Shaping a nanobody against a copper(I)-binding protein

The target is a copper(I)-binding protein from Sulfuricellaceae, possibly a single domain of it. The site spans several strands and their neighboring loops, and mixes nonpolar side chains with acidic ones. Nothing here is measured: all structures and outcomes are computational predictions.

Target: MLCTLLFSGSNALAKSDNLTVSKAWVRATVPGQEVSGAFMDLTSKTNARLIKAESPVAEIVEIHSMSMQNGVMNMREIKELDLPAGKTIQLAPGGFHIMLINLSKQLKAGDSIPIKLTIKEAGNTDSVISIDAKVK

Starting nanobody: QVQLQESGGGLVQAGGSLRLSCAASGIDISIALMAWYRQTPGKQRERIAIISFSGVAKYVDSVKGRFTISRDDAKNTMYLQMNSLIPEDTAVYYCNLQGVATRGNGLFWGRGTQVTVSS

Structure prediction before any mutation:
């Protein structure tokens, strides 16, 4: 009987008492590419803010918004992302996302990328949540 | 179609300065990671400077303090200010643009511009 441990890397899940991170993934790169995006769903039980992201594979990590204005894409770094209590906030292509910049290696499909998220809860302390995101 | 055109290369005496420009067309650089590379004969192309979407710049040690990368998104142009040039800076300099990963990968190169530093 063959027991296959199927790691569904497209569905990395990390929890704290108040935060769920689900569906975490990172876009694979071609050789020579030094930038990629990280995407996930964030749901907080309480009002919170995502204020920082880090990964050992990238020297610079930026939280971005993206919108279309007058037919032109407008991408902007934001210092924090609101996580209203009870709402799932999607970081997805074409919307909010985490940009991984100055990559130390090519990101290949099937790799697991550690990402550290810093969350500030309403008026209180920062918490740090570590996740593994599957490259696809 | 995306095109990158470098300009500002040439011959300069050691200790001198040059400013390279990279004009982009077919893409708005505000959504792109931009970098300068250089290549000397017989060596691999080296990234010497990179500038993020928000303007955060990083440099290799050999040019840190002498070179400054910048971007002017309104003019759709990236720059490299090169000061205190030495003969070892002689190379072909390439503009590099990496697009946003929202619709797949985009990796684009200019044709290069020669910089020659004489002693």
């Amino acid at each position: 009987m063959l027991c296959t441990l199927l790691f569904s890397g497209s569905n990395a899940l990390a929890k704290s008492d108040n935060l769920t991170v689900s569906k975490a993934w990172v876009r694979a790169t071609v050789p020579g590419q030094e930038v990629s995006g990280a995407f996930m769903d964030l749901t907080s039980k309480t009002n919170a803010r995502l204020i920082k992201a880090e990964s050992p594979v990238a020297e610079i990590v930026e939280i971005h918004s993206m919108s279309m204005q007058n037919g032109v894409m407008n991408m902007r770094e934001i210092k924090e992302l609101d996580l209203p209590a009870g709402k799932t906030i999607q970081l997805a292509p074409g919307g909010f996302h985490i940009m991984l910049i100055n990559l130390s290696k090519q990101l290949k499909a099937g790799d697991s990328i550690p990402i550290k998220l810093t969350i500030k809860e309403a008026g209180n302390t920062d918490s740090v949540i570590s996740i593994d995101a599957k490259v696809k | 179609q995306v095109q990158l055109q470098e300009s500002g290369g040439g011959l300069v005496q050691a200790g001198g300065s040059l400013r390279l420009s990279c004009a982009a067309s077919g893409i708005d650089i505000s959504i792109a990671l931009m970098a300068w590379y250089r290549q000397t004969p017989g060596k691999q192309r080296e990234r010497i400077a990179i500038i993020s979407f928000s303007g955060v710049a990083k440099y290799v040690d050999s040019v840190k303090g002498r070179f400054t990368i910048s971007r002017d998104d309104a003019k759709n142009t990236m720059y490299l200010q090169m000061n205190s040039l030495i003969p070892e800076d002689t190379a072909v300099y390439y503009c590099n643009l990496q697009g946003v990963a929202t619709r797949g990968n985009g990796l684009f190169w200019g044709r290069g511009t020669q910089v020659t530093v004489s002693s």

Residues are numbered sequentially along each chain, not by an antibody scheme. Every swap is in the binder, and each variant is compared with its parent, the best design so far.

Making S52→N, Q98→L and A101→G gives what is likely a far poorer binder than the parent. All three original residues form hydrogen bonds to the target: S52 to E62, Q98 to the backbone of E34 and V35, and A101, through its own backbone, to R27. The variant has no reliable pose. Leucine cannot replace glutamine's side-chain hydrogen bonds, which may be part of the cost.

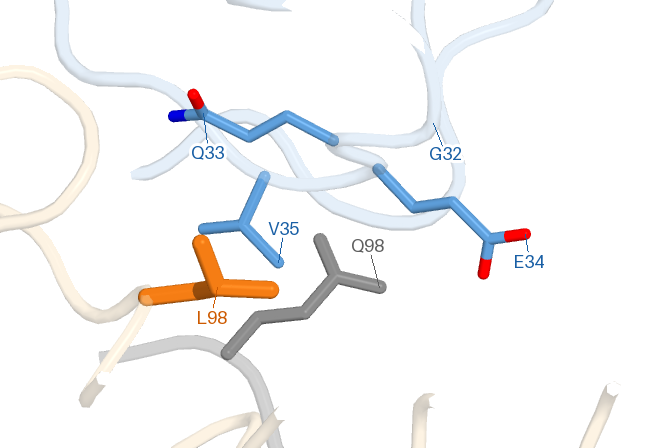
Q98→L beside target G32, Q33, E34 and V35, with the old side chain gray, the new one orange and target residues blue. Dashes in these pictures mark polar contacts in a single prediction; the discussion ignores those that don't recur across predictions.

D28→N, I29→F and L33→F likely leave complex formation about unchanged. In CDR1, N28 gains a hydrogen bond to the target's M73 backbone, while position 29 makes no lasting contact before or after. F33 keeps leucine's packing against target V35 and I101 but loses E34, so this nonpolar patch seems to accept a ring.

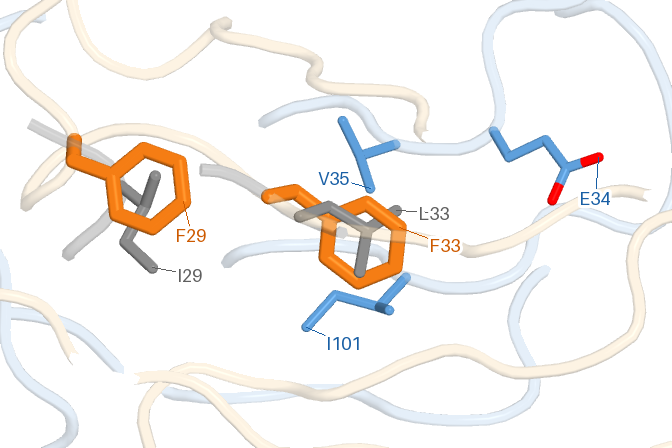
L33→F and I29→F, with target E34, V35 and I101.

With L33→G, F53→W and N105→H, the binder is predicted to associate far less readily, and its placement becomes uncertain. Glycine removes the side chain covering target V35 and I101. Tryptophan enlarges a ring already surrounded by target V35, H64, M75, M99 and I101, and histidine replaces a hydrogen-bond partner of target A28 and Q33. A cavity, crowding or lost bonds could each contribute.

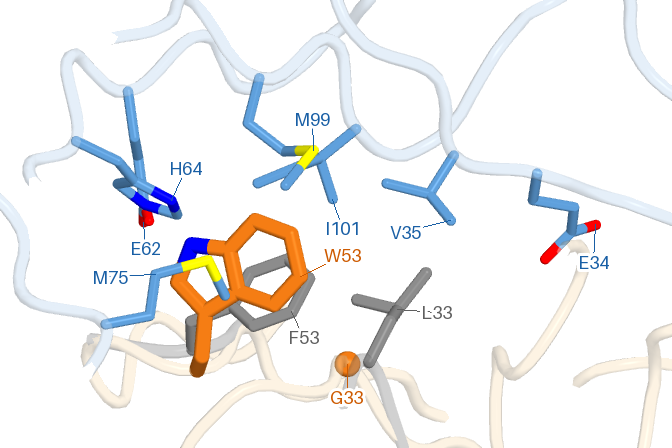
F53→W and L33→G laid onto the parent's pose, with target V35, H64, M75, M99 and I101.

S52→T, V56→F and T102→V give a binder likely on par with the parent. In CDR2, threonine keeps the hydroxyl that bonds to target E62 and adds packing on I101. F56 rests on target I60 as valine does, though the binder's K58 loses that contact. Position 102 goes from grazing the target to having no steady contact.

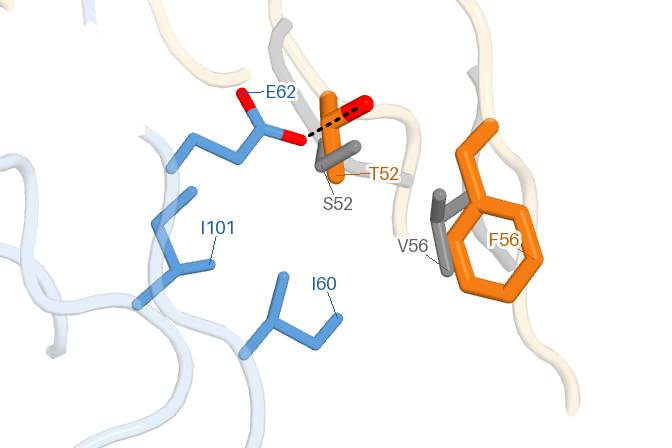
S52→T and V56→F, with target I60, E62 and I101.

S30→Y, S52→K and N105→R likely disfavor complex formation, and no dependable pose emerges. The parent's S30 only brushes target M75, whereas S52 bonds to E62 and N105 to A28 and Q33. Lysine might seem a natural partner for glutamate, but it may be too long for a spot that serine already reaches.

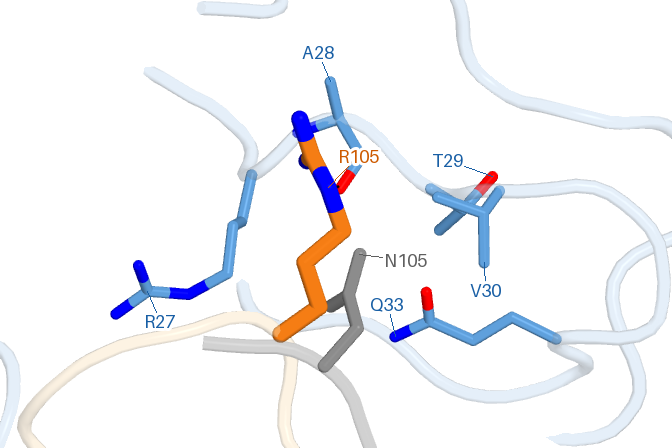
N105→R, with target R27, A28, T29, V30 and Q33.

The L107→I variant is predicted to associate more readily than the parent. Leucine, in CDR3, packs against target G32 alone. Isoleucine meets both G32 and Q33, and the binder's Q98 gains a hydrogen bond to the G32 backbone. Branching closer to the main chain apparently fits this target loop better. This variant becomes the parent.

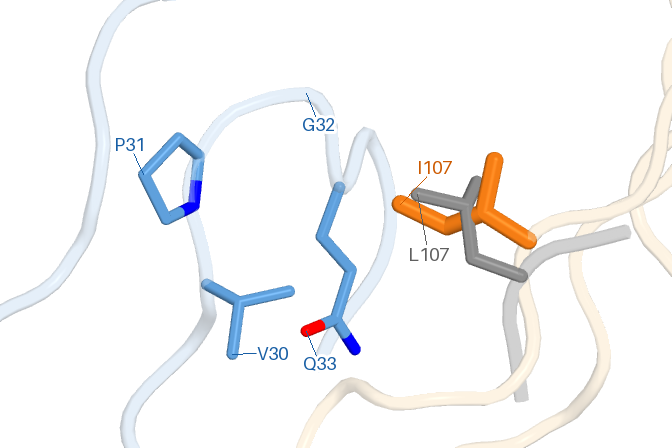
L107→I, with target V30, P31, G32 and Q33.

F53→P, S54→G and A101→N yield what is likely a better binder. Proline keeps only target H64 and M99 from phenylalanine's broad footprint. Glycine gives up serine's contacts with target E77 but bonds to E62 through its backbone. N101 makes a backbone hydrogen bond to target R27, which alanine only grazes in this parent. Proline followed by glycine often suits a tight turn, so loop shape may outweigh the lost packing, though no single swap can be credited. All three are carried forward.

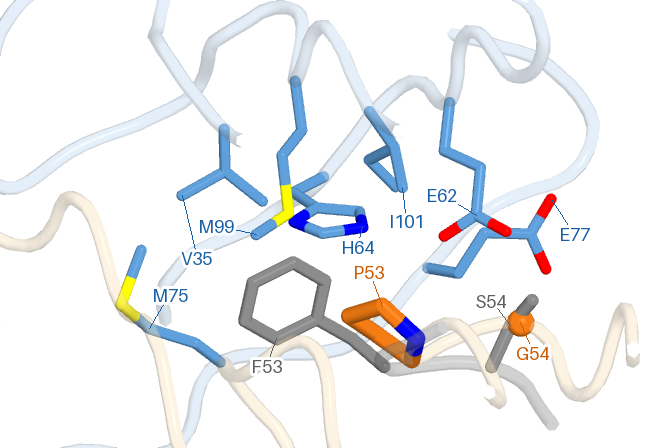
F53→P and S54→G, with target V35, E62, H64, M75, E77 and M99.

L33→H, G55→H and V100→W likely disfavor complex formation strongly, leaving no trustworthy pose. In the parent, L33 covers target V35 and I101, V100 sits against V35, S36 and M99, and G55 lies at the edge of E62. A polar ring on the nonpolar patch, or added bulk at the other two positions, could spoil the fit.

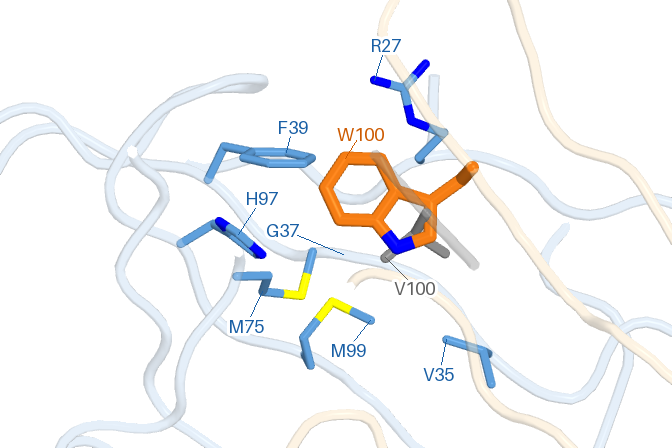
V100→W, with target R27, V35, G37, F39, M75 and M99.

The variant carrying I31→R, S52→P and P53→L is expected to associate less readily, and its pose shifts. R31 keeps contact with target M75 and forms a salt bridge with E62, while CDR1 gains backbone bonds to M73. However, P52 has no hydroxyl for target E62, L53 no longer packs on H64 and M99, and the binder loses contacts with I101 and N102. The new bonds evidently do not repay these losses.

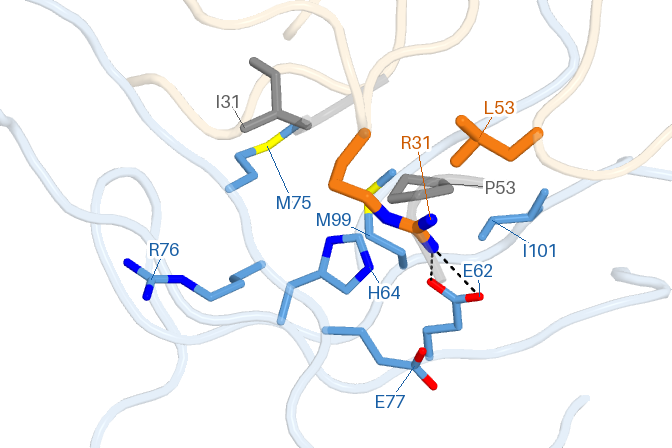
I31→R and P53→L, with target E62, H64, M75, M99 and I101.

P53→A alone makes what is likely a far poorer binder. Proline packs against target H64 and M99, whereas alanine merely skims E62, H64 and E77. Since phenylalanine also reaches H64 and M99, covering that pair appears important. Alanine also lacks proline's restraint on the backbone.

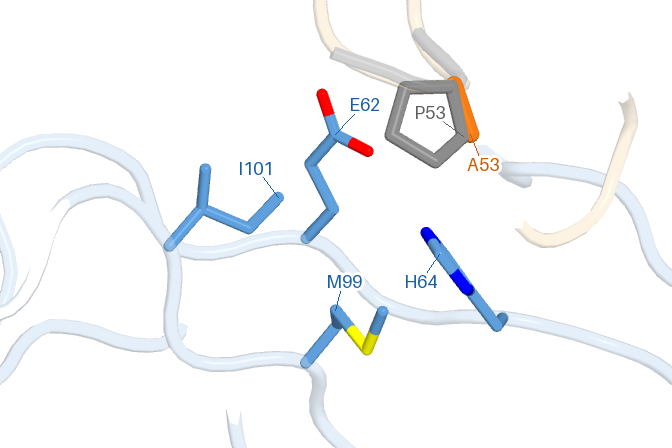
P53→A, with target E62, H64, M99 and I101.

K58→R, N101→D and T102→F likely have little net effect on complex formation. Arginine preserves the salt bridge to target E59 but loses packing on I60. D101 retains the bond to target R27, as expected of a backbone interaction. F102 only grazes target R27 and P93, where threonine packs on P93.

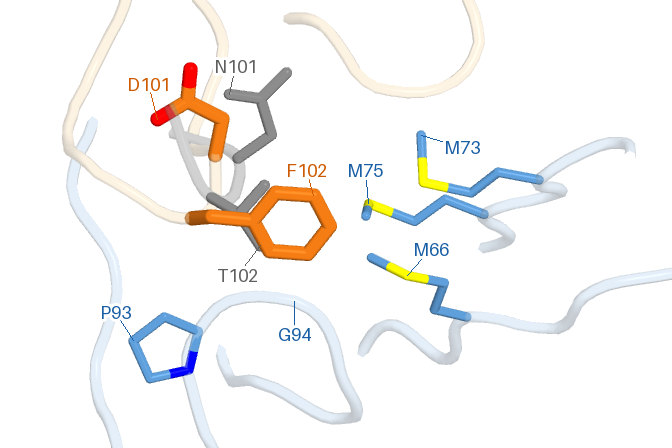
N101→D and T102→F, with target M66, M73, M75, P93 and G94.

With L33→Q, S52→D and T102→D, predicted association falls sharply and the pose is unresolved. Glutamine puts a polar group where leucine meets target V35 and I101, and D102 puts a charge where threonine meets P93. D52 replaces a hydrogen-bond donor to target E62 with a like charge, which plausibly repels it.

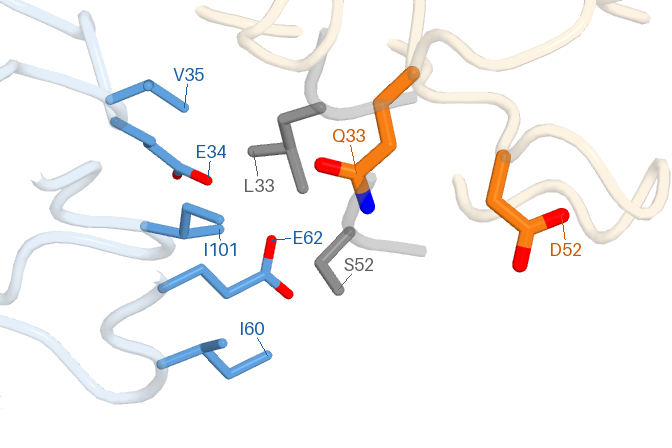
L33→Q and S52→D, with target E34, V35, I60, E62 and I101.

I31→L, G55→K and G99→D produce a binder likely comparable to the parent. Leucine packs on target M75 just as isoleucine does. K55 loses glycine's faint contact with target E62, and D99, like glycine, only brushes V35. The charges are probably tolerated because both positions are peripheral.

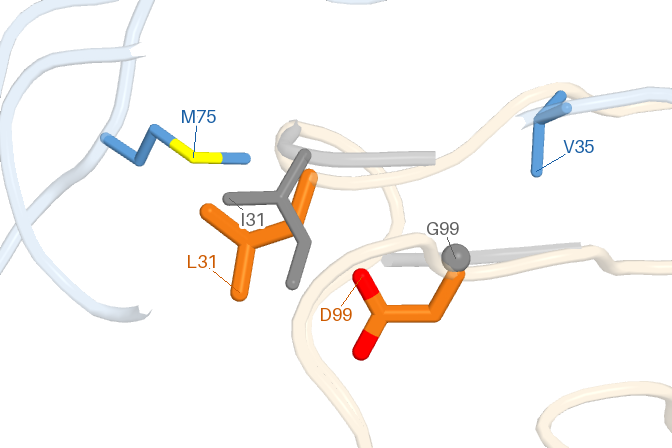
I31→L and G99→D, with target V35 and M75.

S52→H, G55→T and V56→W likely weigh heavily against complex formation, and the model cannot place the binder with confidence. All three enlarge CDR2 where the parent meets target E62 and I60. Earlier variants tolerate lysine at 55 and phenylalanine at 56, so suspicion falls on the loss of the hydroxyl at 52, without proof.

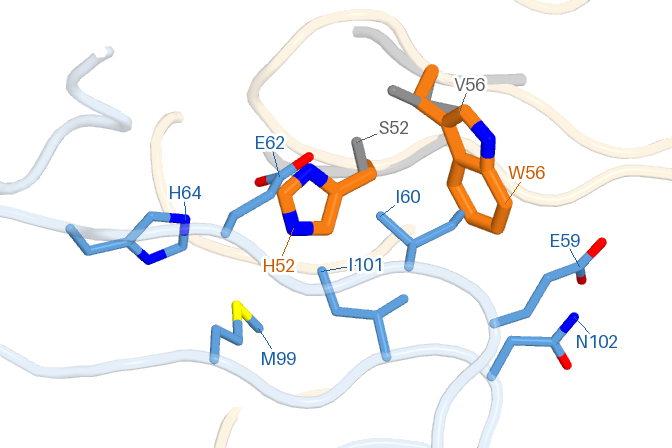
S52→H and V56→W laid onto the parent's pose, with target E59, I60, E62 and H64.

The D28→S, T102→F and R103→E variant is predicted to associate more readily than the parent. S28 bonds to target N74, where aspartate only grazes M73. F102 extends threonine's contact with target P93 to M73 and G94, and position 103 stays clear of the target. T102→F also appears in an earlier variant with no net gain, so its packing seems to depend on the accompanying swaps. All three are kept.

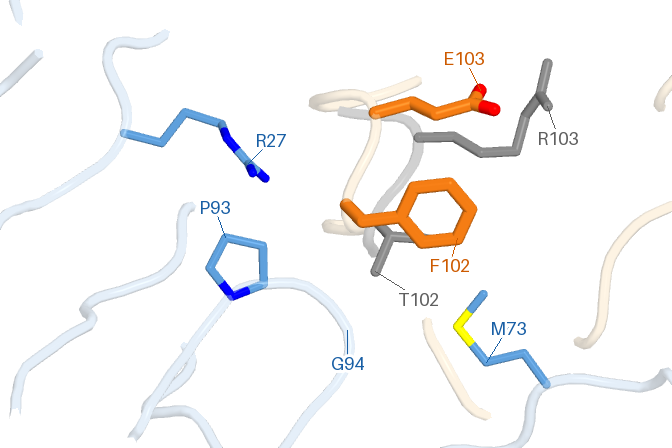
T102→F and R103→E, with target R27, M73, P93 and G94.

This variant is the best overall, with a confidently modeled interface and far better predicted binding than the start. It carries D28→S, F53→P, S54→G, A101→N, T102→F, R103→E and L107→I.

Final nanobody: QVQLQESGGGLVQAGGSLRLSCAASGISISIALMAWYRQTPGKQRERIAIISPGGVAKYVDSVKGRFTISRDDAKNTMYLQMNSLIPEDTAVYYCNLQGVNFEGNGIFWGRGTQVTVSS

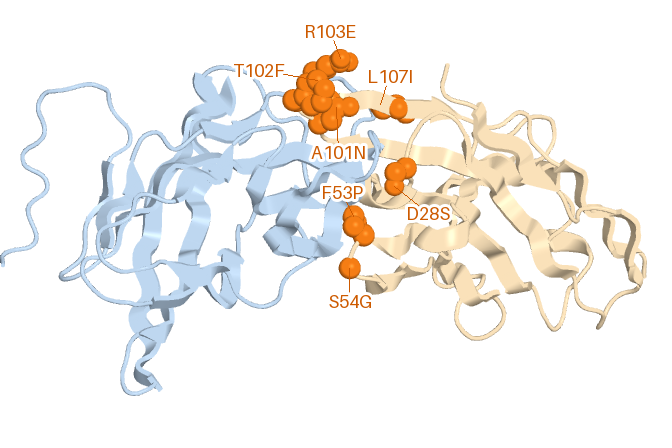
The final complex, with the target pale blue, the binder pale orange and side chains that differ from the start as orange spheres.

The predictions favor nonpolar cover for the target's nonpolar center: leucine or phenylalanine at binder position 33 over V35 and I101, isoleucine or leucine at 31 on M75, and valine at 100 on V35 and S36. In CDR2 they favor a small hydroxyl residue at 52 and glycine at 54, both bonding to target E62, with proline at 53 against H64 and M99. Isoleucine at 107 suits the target's Q33 loop, and phenylalanine at 102 can reach M73, P93 and G94.

Polar contacts complete the modeled interface. Framework Y37 and R47 hold target E34, a basic residue at binder position 58 pairs with E59, and the binder's Q98 bonds to the E34 backbone. The backbone at binder position 101 bonds to target R27, and serine at 28 to N74.

The clearest thing to avoid is alanine at 53. Glycine or polar residues at 33, anything tried at 52 besides serine and threonine, and tryptophan at 53, 56 or 100 also accompany predicted losses, though always alongside other swaps.